Designing a minibinder against bacterial small ribosomal subunit protein bS20

Target sequence: MPQHKSAEKRMRTSAEARIRNRQKRTRCRAAEKKVLSLADKPTAQVELAKVFALLDHMATKGLYHQNTTARIKAKLSRHVGSLQG

Starting binder sequence: PPSLSELALRMFLRGIRRIERSDDDRAVIRDIRKRIRAFAERVRRDDISPEERARVRLILDVLRDILEVFADDDD

A model of the two together, with the target as the first chain:
């Protein structure tokens, strides 16, 4: 009985993990777009830090390739560095 | 000397760099919660400018978003 509950819980948890992983990717993409849309440097710096934390987390979990995260970080850092303020 | 608003930004950015270097999700979650509590206290202070209050609220929103992602992935 406990073993059946554990197996069923694991299957349900796996489906929930797939949904959470898709939501994480969506949140990360939204944060990337927000950084690019911001003109206020201090505000963009806060949002950029969010993107960095999310990208590092997702790379560690295998959701993003390390080379992909590095490219996105460099692109967004250049954008924020070019802002006034 | 940096403004109070600039100090809040510096504290936040230093904290994020520590989070980026950590490989222990439970320690990261505890650290983020501690930082949320500290900034939540700061946002209520009588001696901060409206500009600093707005920035601290933005920082809180971001920290809560990060916490949600890390906490949902607690394996």
């Amino acid at each position: 009985m406990p073993q059946h509950k554990s197996a069923e819980k694991r299957m349900r948890t796996s489906a929930e993990a797939r949904i959470r992983n898709r939501q994480k990717r969506t949140r990360c993409r939204a944060a990337e777009k927000k950084v690019l849309s911001l003109a206020d440097k201090p505000t963009a710096q806060v949002e950029l830090a969010k993107v960095f934390a999310l990208l590092d987390h997702m790379a560690t979990k295998g959701l993003y390739h390390q080379n992909t995260t590095a490219r996105i970080k460099a692109k967004l850092s250049r954008h924020v560095g070019s802002l006034q303020g | 000397p940096p403004s109070l608003s600039e100090l809040a930004l510096r504290m936040f950015l230093r904290g994020i760099r520590r989070i980026e270097r950590s490989d222990d999700d439970r320690a990261v979650i505890r650290d983020i919660r501690k930082r949320i509590r500290a900034f939540a206290e700061r946002v209520r202070r009588d001696d901060i400018s409206p500009e600093e209050r707005a920035r601290v609220r933005l920082i809180l929103d971001v920290l809560r978003d990060i916490l949600e992602v890390f906490a949902d992935d607690d394996d």

Every structure and binding outcome here comes from prediction, and none has been measured.

What does Val62Ala, in the binder's third helix, do? Predicted affinity is higher, and this design becomes the current lead. Valine rests against the target's Val46 and Lys50, which alanine only grazes. Binder Phe12 now reaches target Lys50, and binder Ile16 and Phe70 meet target Ala53, although contacts with target Ala49, Asp56 and Lys61 are lost. The smaller side chain may let the surrounding helices settle more snugly.

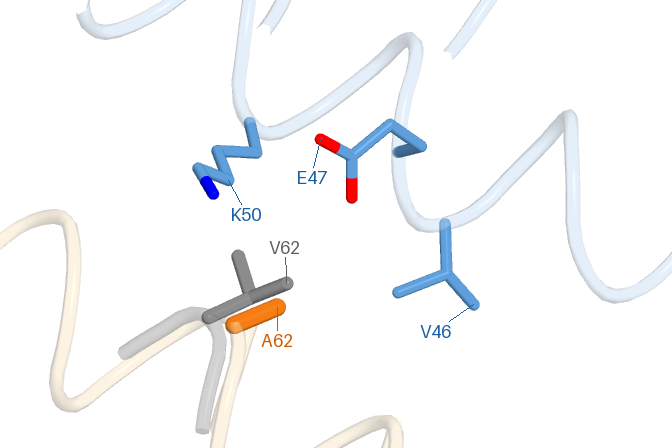
Val62Ala is shown with the old side chain in gray, the new one in orange, and target Val46, Glu47 and Lys50 in blue. The close-ups each come from a single predicted structure, whose polar contacts are dashed; the text counts only contacts that most of the models share.

How does Asp73Leu fare in the binder's tail? It is expected to be a weaker binder than the current lead. Aspartate only brushes target Arg20, and leucine adds just glancing contact with target Gln23 and Arg27. Binder Phe12 and Phe70 lose their newly gained packing. An acid probably suits this positively charged area better than a hydrocarbon does.

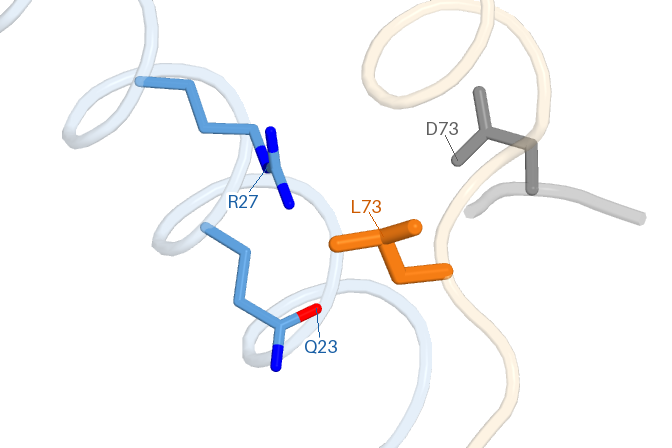
Asp73Leu appears near target Gln23 and Arg27, with the old binder laid onto the new pose.

What about Phe12Tyr, in the binder's first helix? The model finds this design far less likely to bind. Phenylalanine lies against target Ala49 and Lys50, whereas with tyrosine the binder cannot be placed reliably. The added hydroxyl may be hard to bury, but there are no new contacts to confirm that.

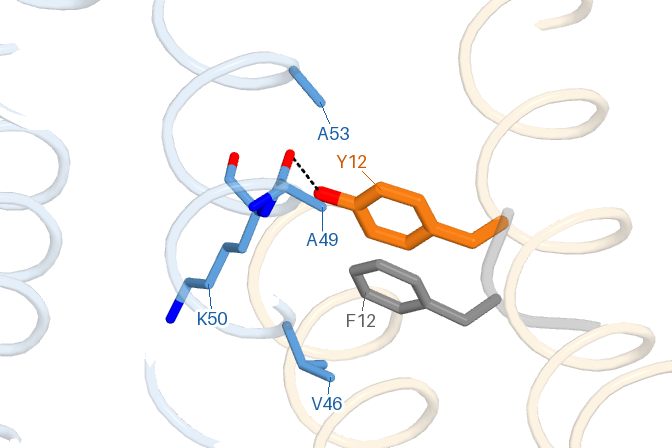
Phe12Tyr is drawn with target Val46, Ala49, Lys50 and Ala53.

What happens when Asp73Lys reverses a charge in the tail? Predicted affinity is much lower. In place of aspartate's faint contact with target Arg20, lysine makes a backbone hydrogen bond to it. That apparently cannot offset bringing a positive charge to a surface rich in arginine and lysine.

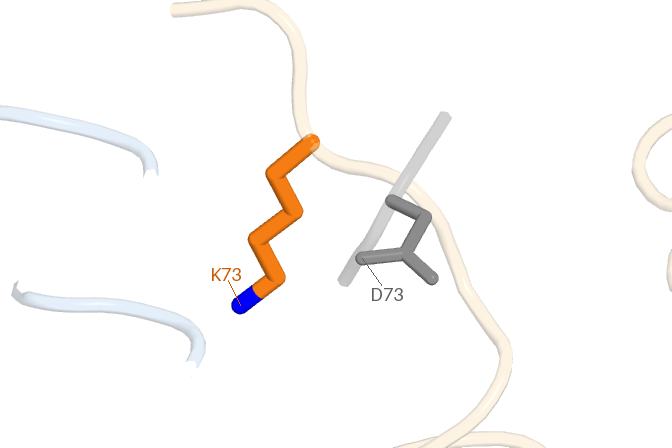
Asp73Lys is shown with the old binder overlaid on the new pose.

Does Leu58Ile, in the third helix, make a difference? Predicted affinity is about the same, so leucine stays. Leucine touches target Thr43 and Val46, while isoleucine, which branches closer to the backbone, keeps only Thr43. The lost contact seems to matter little by itself.

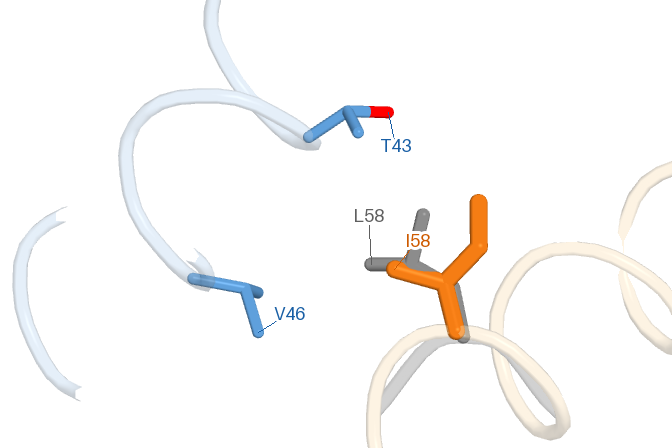
Leu58Ile is seen beside target Thr43 and Val46.

What comes of Glu20Phe, in the first helix? A much weaker binder is expected. Glutamate sits near the like charge of target Asp56, and phenylalanine instead nestles against target Phe52, Ala53 and Asp56. Contacts also appear with target Arg20, Pro42 and Lys61, but binder Phe12 leaves target Lys50 and binder Phe70 leaves target Ala53. The ring may disturb that central packing, though the contacts do not explain so large a drop.

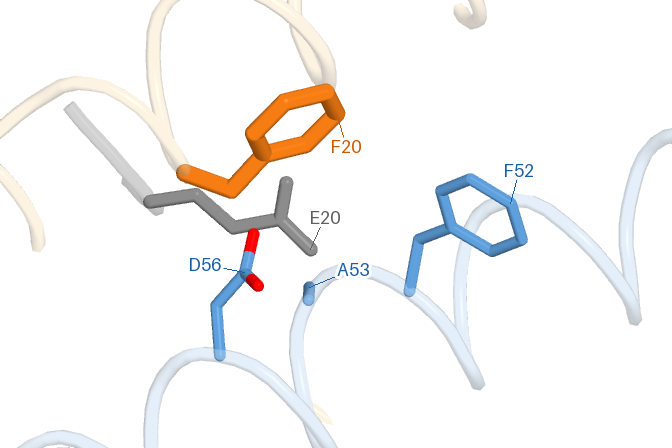
Glu20Phe appears with target Phe52, Ala53 and Asp56, the old binder laid onto the new pose.

How does the third helix take Val69Leu? By the model, binding is far less likely. Valine fits against target Lys24, Arg27 and Leu54, but the leucine design yields no trustworthy arrangement of the complex. Both side chains are hydrophobic, so shape may be the difficulty.

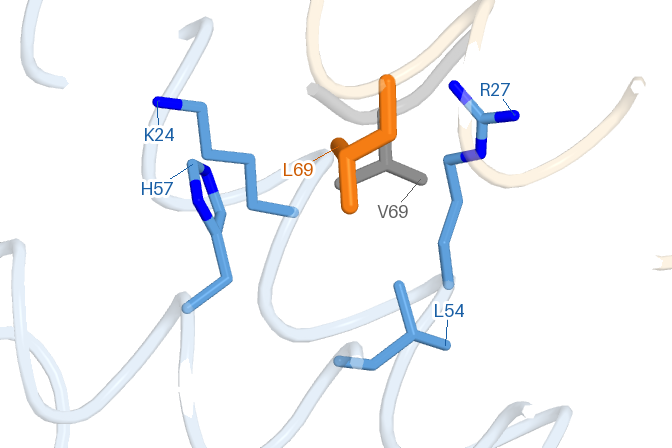
Val69Leu is drawn among target Lys24, Arg27, Leu54 and His57.

And Val69Phe, at the same position? This design is expected to be a stronger binder and becomes the current lead, with Val62Ala retained. Phenylalanine keeps valine's partners, extends to target His57 and Met58, and adds a backbone hydrogen bond to target Lys24. Binder Ile66 gains packing with target Ala53 and binder Asp73 with target Lys61, while binder Asp65 loses its packing with target Lys50. A flat ring plausibly slides along this surface in a way that leucine's forked end cannot.

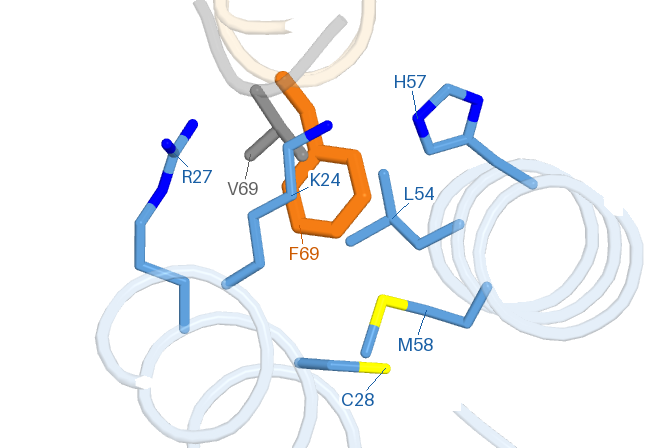
Val69Phe is shown with target Lys24, Arg27, Cys28, Leu54, His57 and Met58.

What if Phe69Glu puts an acid there? Predicted affinity falls sharply. Glutamate forms salt bridges with target Lys24 and Arg27 and keeps the backbone hydrogen bond, but of the ring's packing partners only target Leu54 remains. Binder Asp72 also loses its salt bridge to target Arg27, and binder Asp73 its packing with target Lys61. Charge pairing seems a poor substitute for the ring's broad coverage.

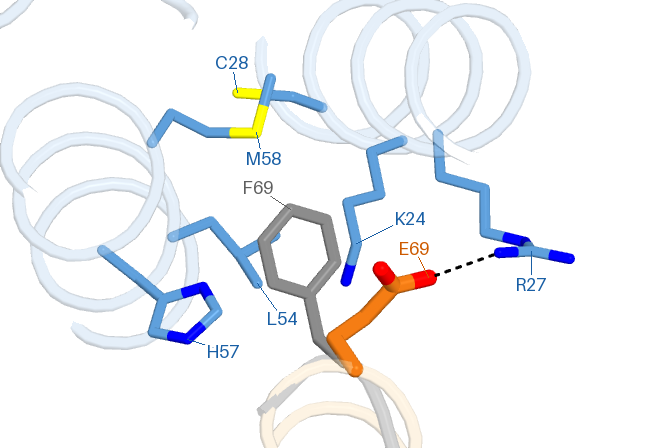
Phe69Glu appears among target Lys24, Arg27, Leu54, His57 and Met58.

Where does Arg55Met, in the third helix, lead? The design is about as likely to bind, by the model, and is not carried forward. Either side chain leans on target Pro42, suggesting that the charge is dispensable. Binder Leu9 and Glu20 gain packing while binder Phe12 and Ile59 lose some, and these shifts may cancel.

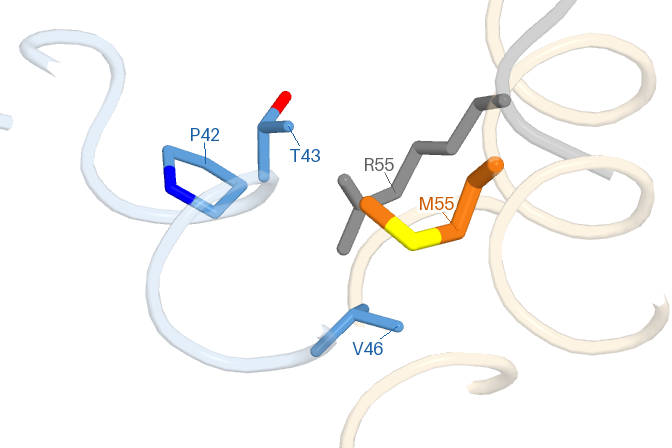
Arg55Met is seen near target Pro42, Thr43 and Val46.

What is the effect of Ala62Trp? It is expected to make a far weaker binder. Alanine just skims target Val46 and Lys50, and with tryptophan no dependable binding position emerges. Given that alanine also outdoes valine, there is probably little room at this spot.

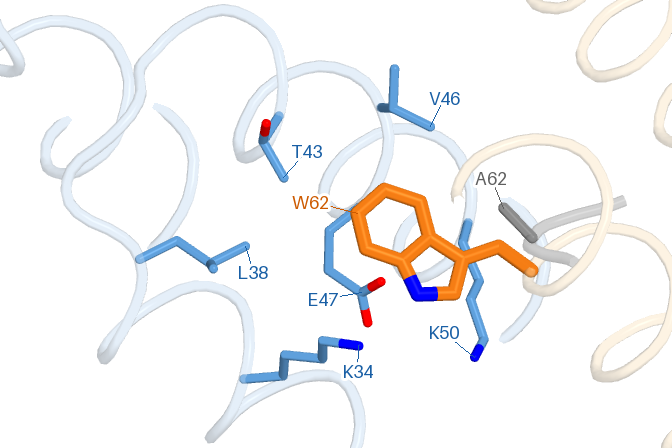
Ala62Trp is drawn with target residues including Thr43, Val46, Glu47 and Lys50.

How does Phe12Lys compare with the current lead? Its predicted affinity is much lower. Phenylalanine covers target Val46, Ala49 and Lys50, but lysine finds no lasting partner and the binder shifts. Binder Asp25 gains a salt bridge to target Lys61, binder Asp65 meets target Lys50, and binder Glu20 moves away from target Asp56. None of this appears to make up for losing a hydrophobic anchor.

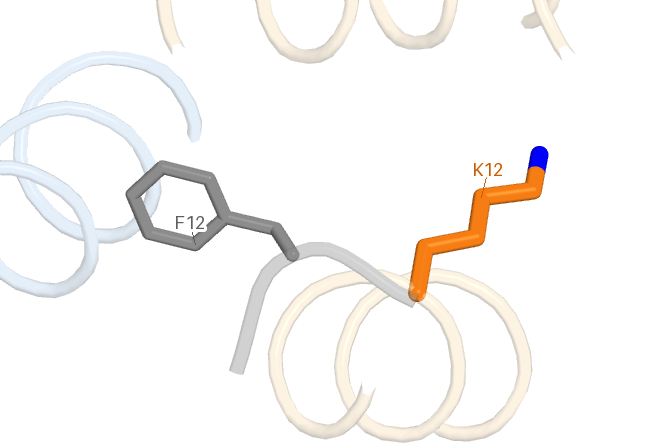
Phe12Lys is shown with the old binder superimposed on the new pose.

What does Leu58His bring? The model rates this design more likely to bind, and it becomes the current lead, keeping Ala62 and Phe69. In the preceding lead, leucine rests only on target Thr43. Histidine lies against target Thr43, Val46 and Glu47, and hydrogen bonds to that glutamate. A ring with polar nitrogens seems well matched to this partly hydrophobic, partly polar patch.

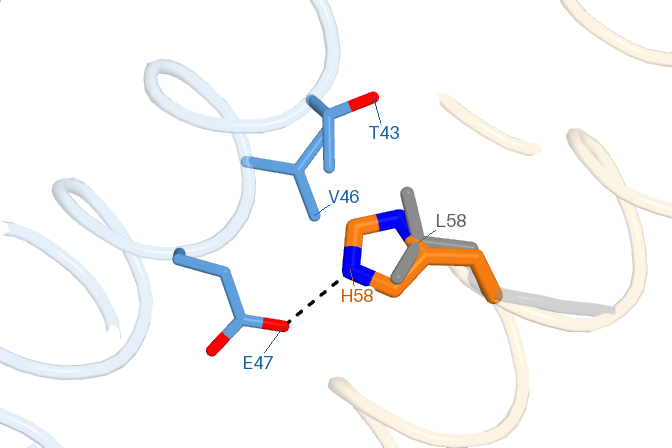
Leu58His appears beside target Thr43, Val46 and Glu47.

What follows from Asp24Thr, in the loop after the binder's first helix? Predicted affinity hardly moves, and aspartate stays. Its hydrogen bond to target His57 dwindles to a light touch with threonine. That bond is perhaps worth little because water can take its place.

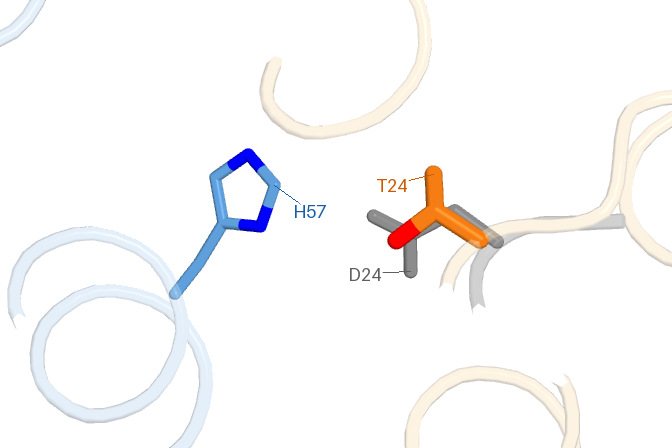
Asp24Thr is drawn next to target His57.

How about Asp74His, in the tail? The design is expected to bind about as well, leaving the current lead in place. Aspartate only grazes target Arg20, and histidine holds no consistent contact. This position seems to lie outside the working interface.

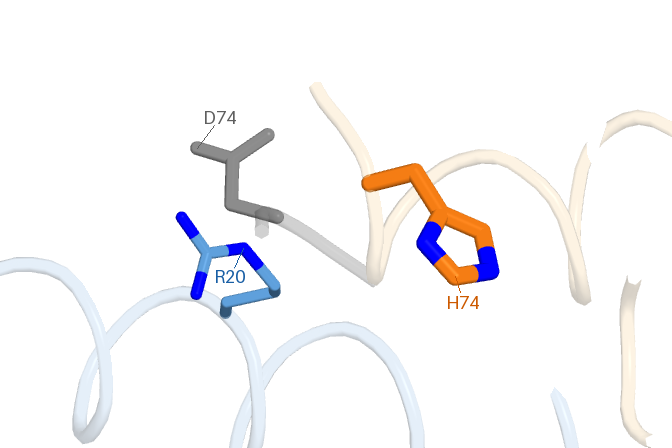
Asp74His is shown with target Arg20.

What does the charge swap Glu20Lys do? Predicted affinity is essentially unchanged, and the replacement is not kept. Lysine turns the like-charge encounter with target Asp56 into packing and a salt bridge. Meanwhile binder Asp72 loses its salt bridge to target Arg27, which may offset the gain.

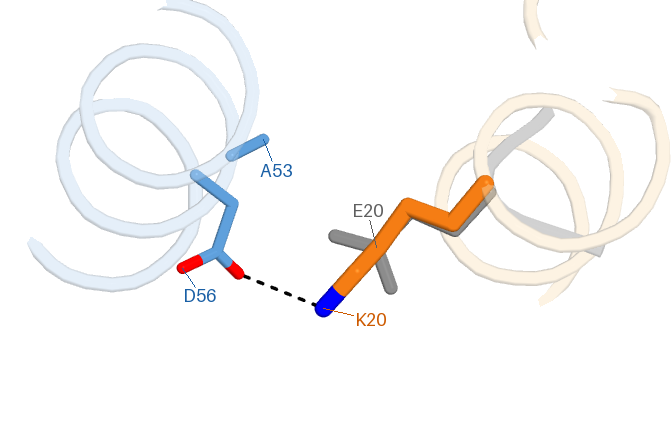
Glu20Lys is seen near target Ala53 and Asp56.

What is the result of Glu68Lys, in the third helix? By the model, binding is about equally likely, so glutamate remains. Glutamate scarcely reaches target Arg27, while lysine puts a like charge close to it. A flexible side chain exposed to water may soften that repulsion.

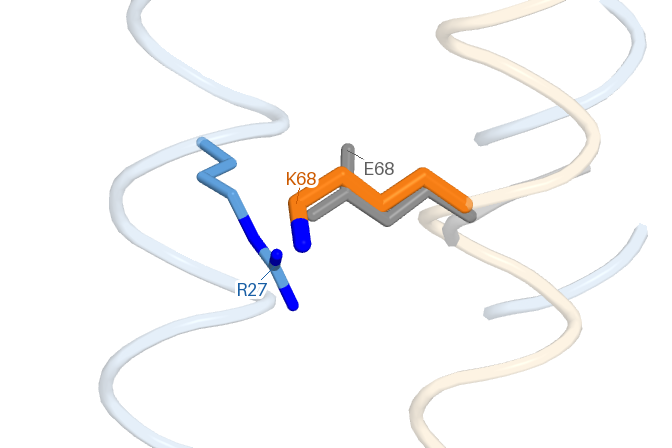
Glu68Lys appears beside target Arg27.

Which design is best overall? It is the one combining Leu58His, Val62Ala and Val69Phe, whose predicted affinity is far higher than that of the starting binder.

Final binder sequence: PPSLSELALRMFLRGIRRIERSDDDRAVIRDIRKRIRAFAERVRRDDISPEERARVRHILDALRDILEFFADDDD

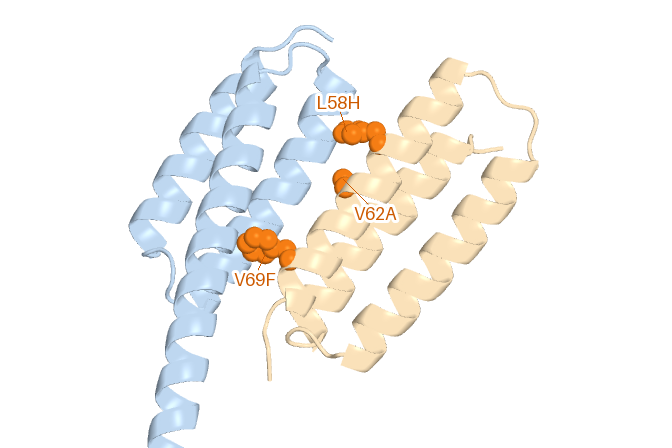
The whole final complex is shown with the target in pale blue, the binder in pale orange, and the side chains that differ from the start as orange spheres.

So what does this target want from a binder? The predictions favor phenylalanine at binder position 12, against target Val46, Ala49 and Lys50, and at binder position 69, across target Lys24, Arg27, Leu54, His57 and Met58. They also favor a small residue such as alanine at binder position 62, and a side chain at 58 that can both pack and hydrogen bond to target Glu47, as histidine does. Binder Ile16, Ile59, Ile66 and Phe70 complete the modelled hydrophobic face, though no design varies them.

Around that face, acids meet the target's positive charges in the final model: binder Asp65 pairs with target Lys50, binder Asp72 with target Arg27, and binder Asp73 with target Lys24 and Lys61. Of these only Asp73 is tested, and it is preferred to both leucine and lysine. Binder positions 24, 55, 68 and 74 tolerate the replacements tried, and position 20 accepts either charge.

On the binder, the predictions argue against tyrosine or lysine at 12, phenylalanine at 20, bulk at 62, and leucine or glutamate at 69. Overall they favor side chains that fit the surface closely, and an added salt bridge or extra hydrophobic bulk does not by itself raise predicted affinity.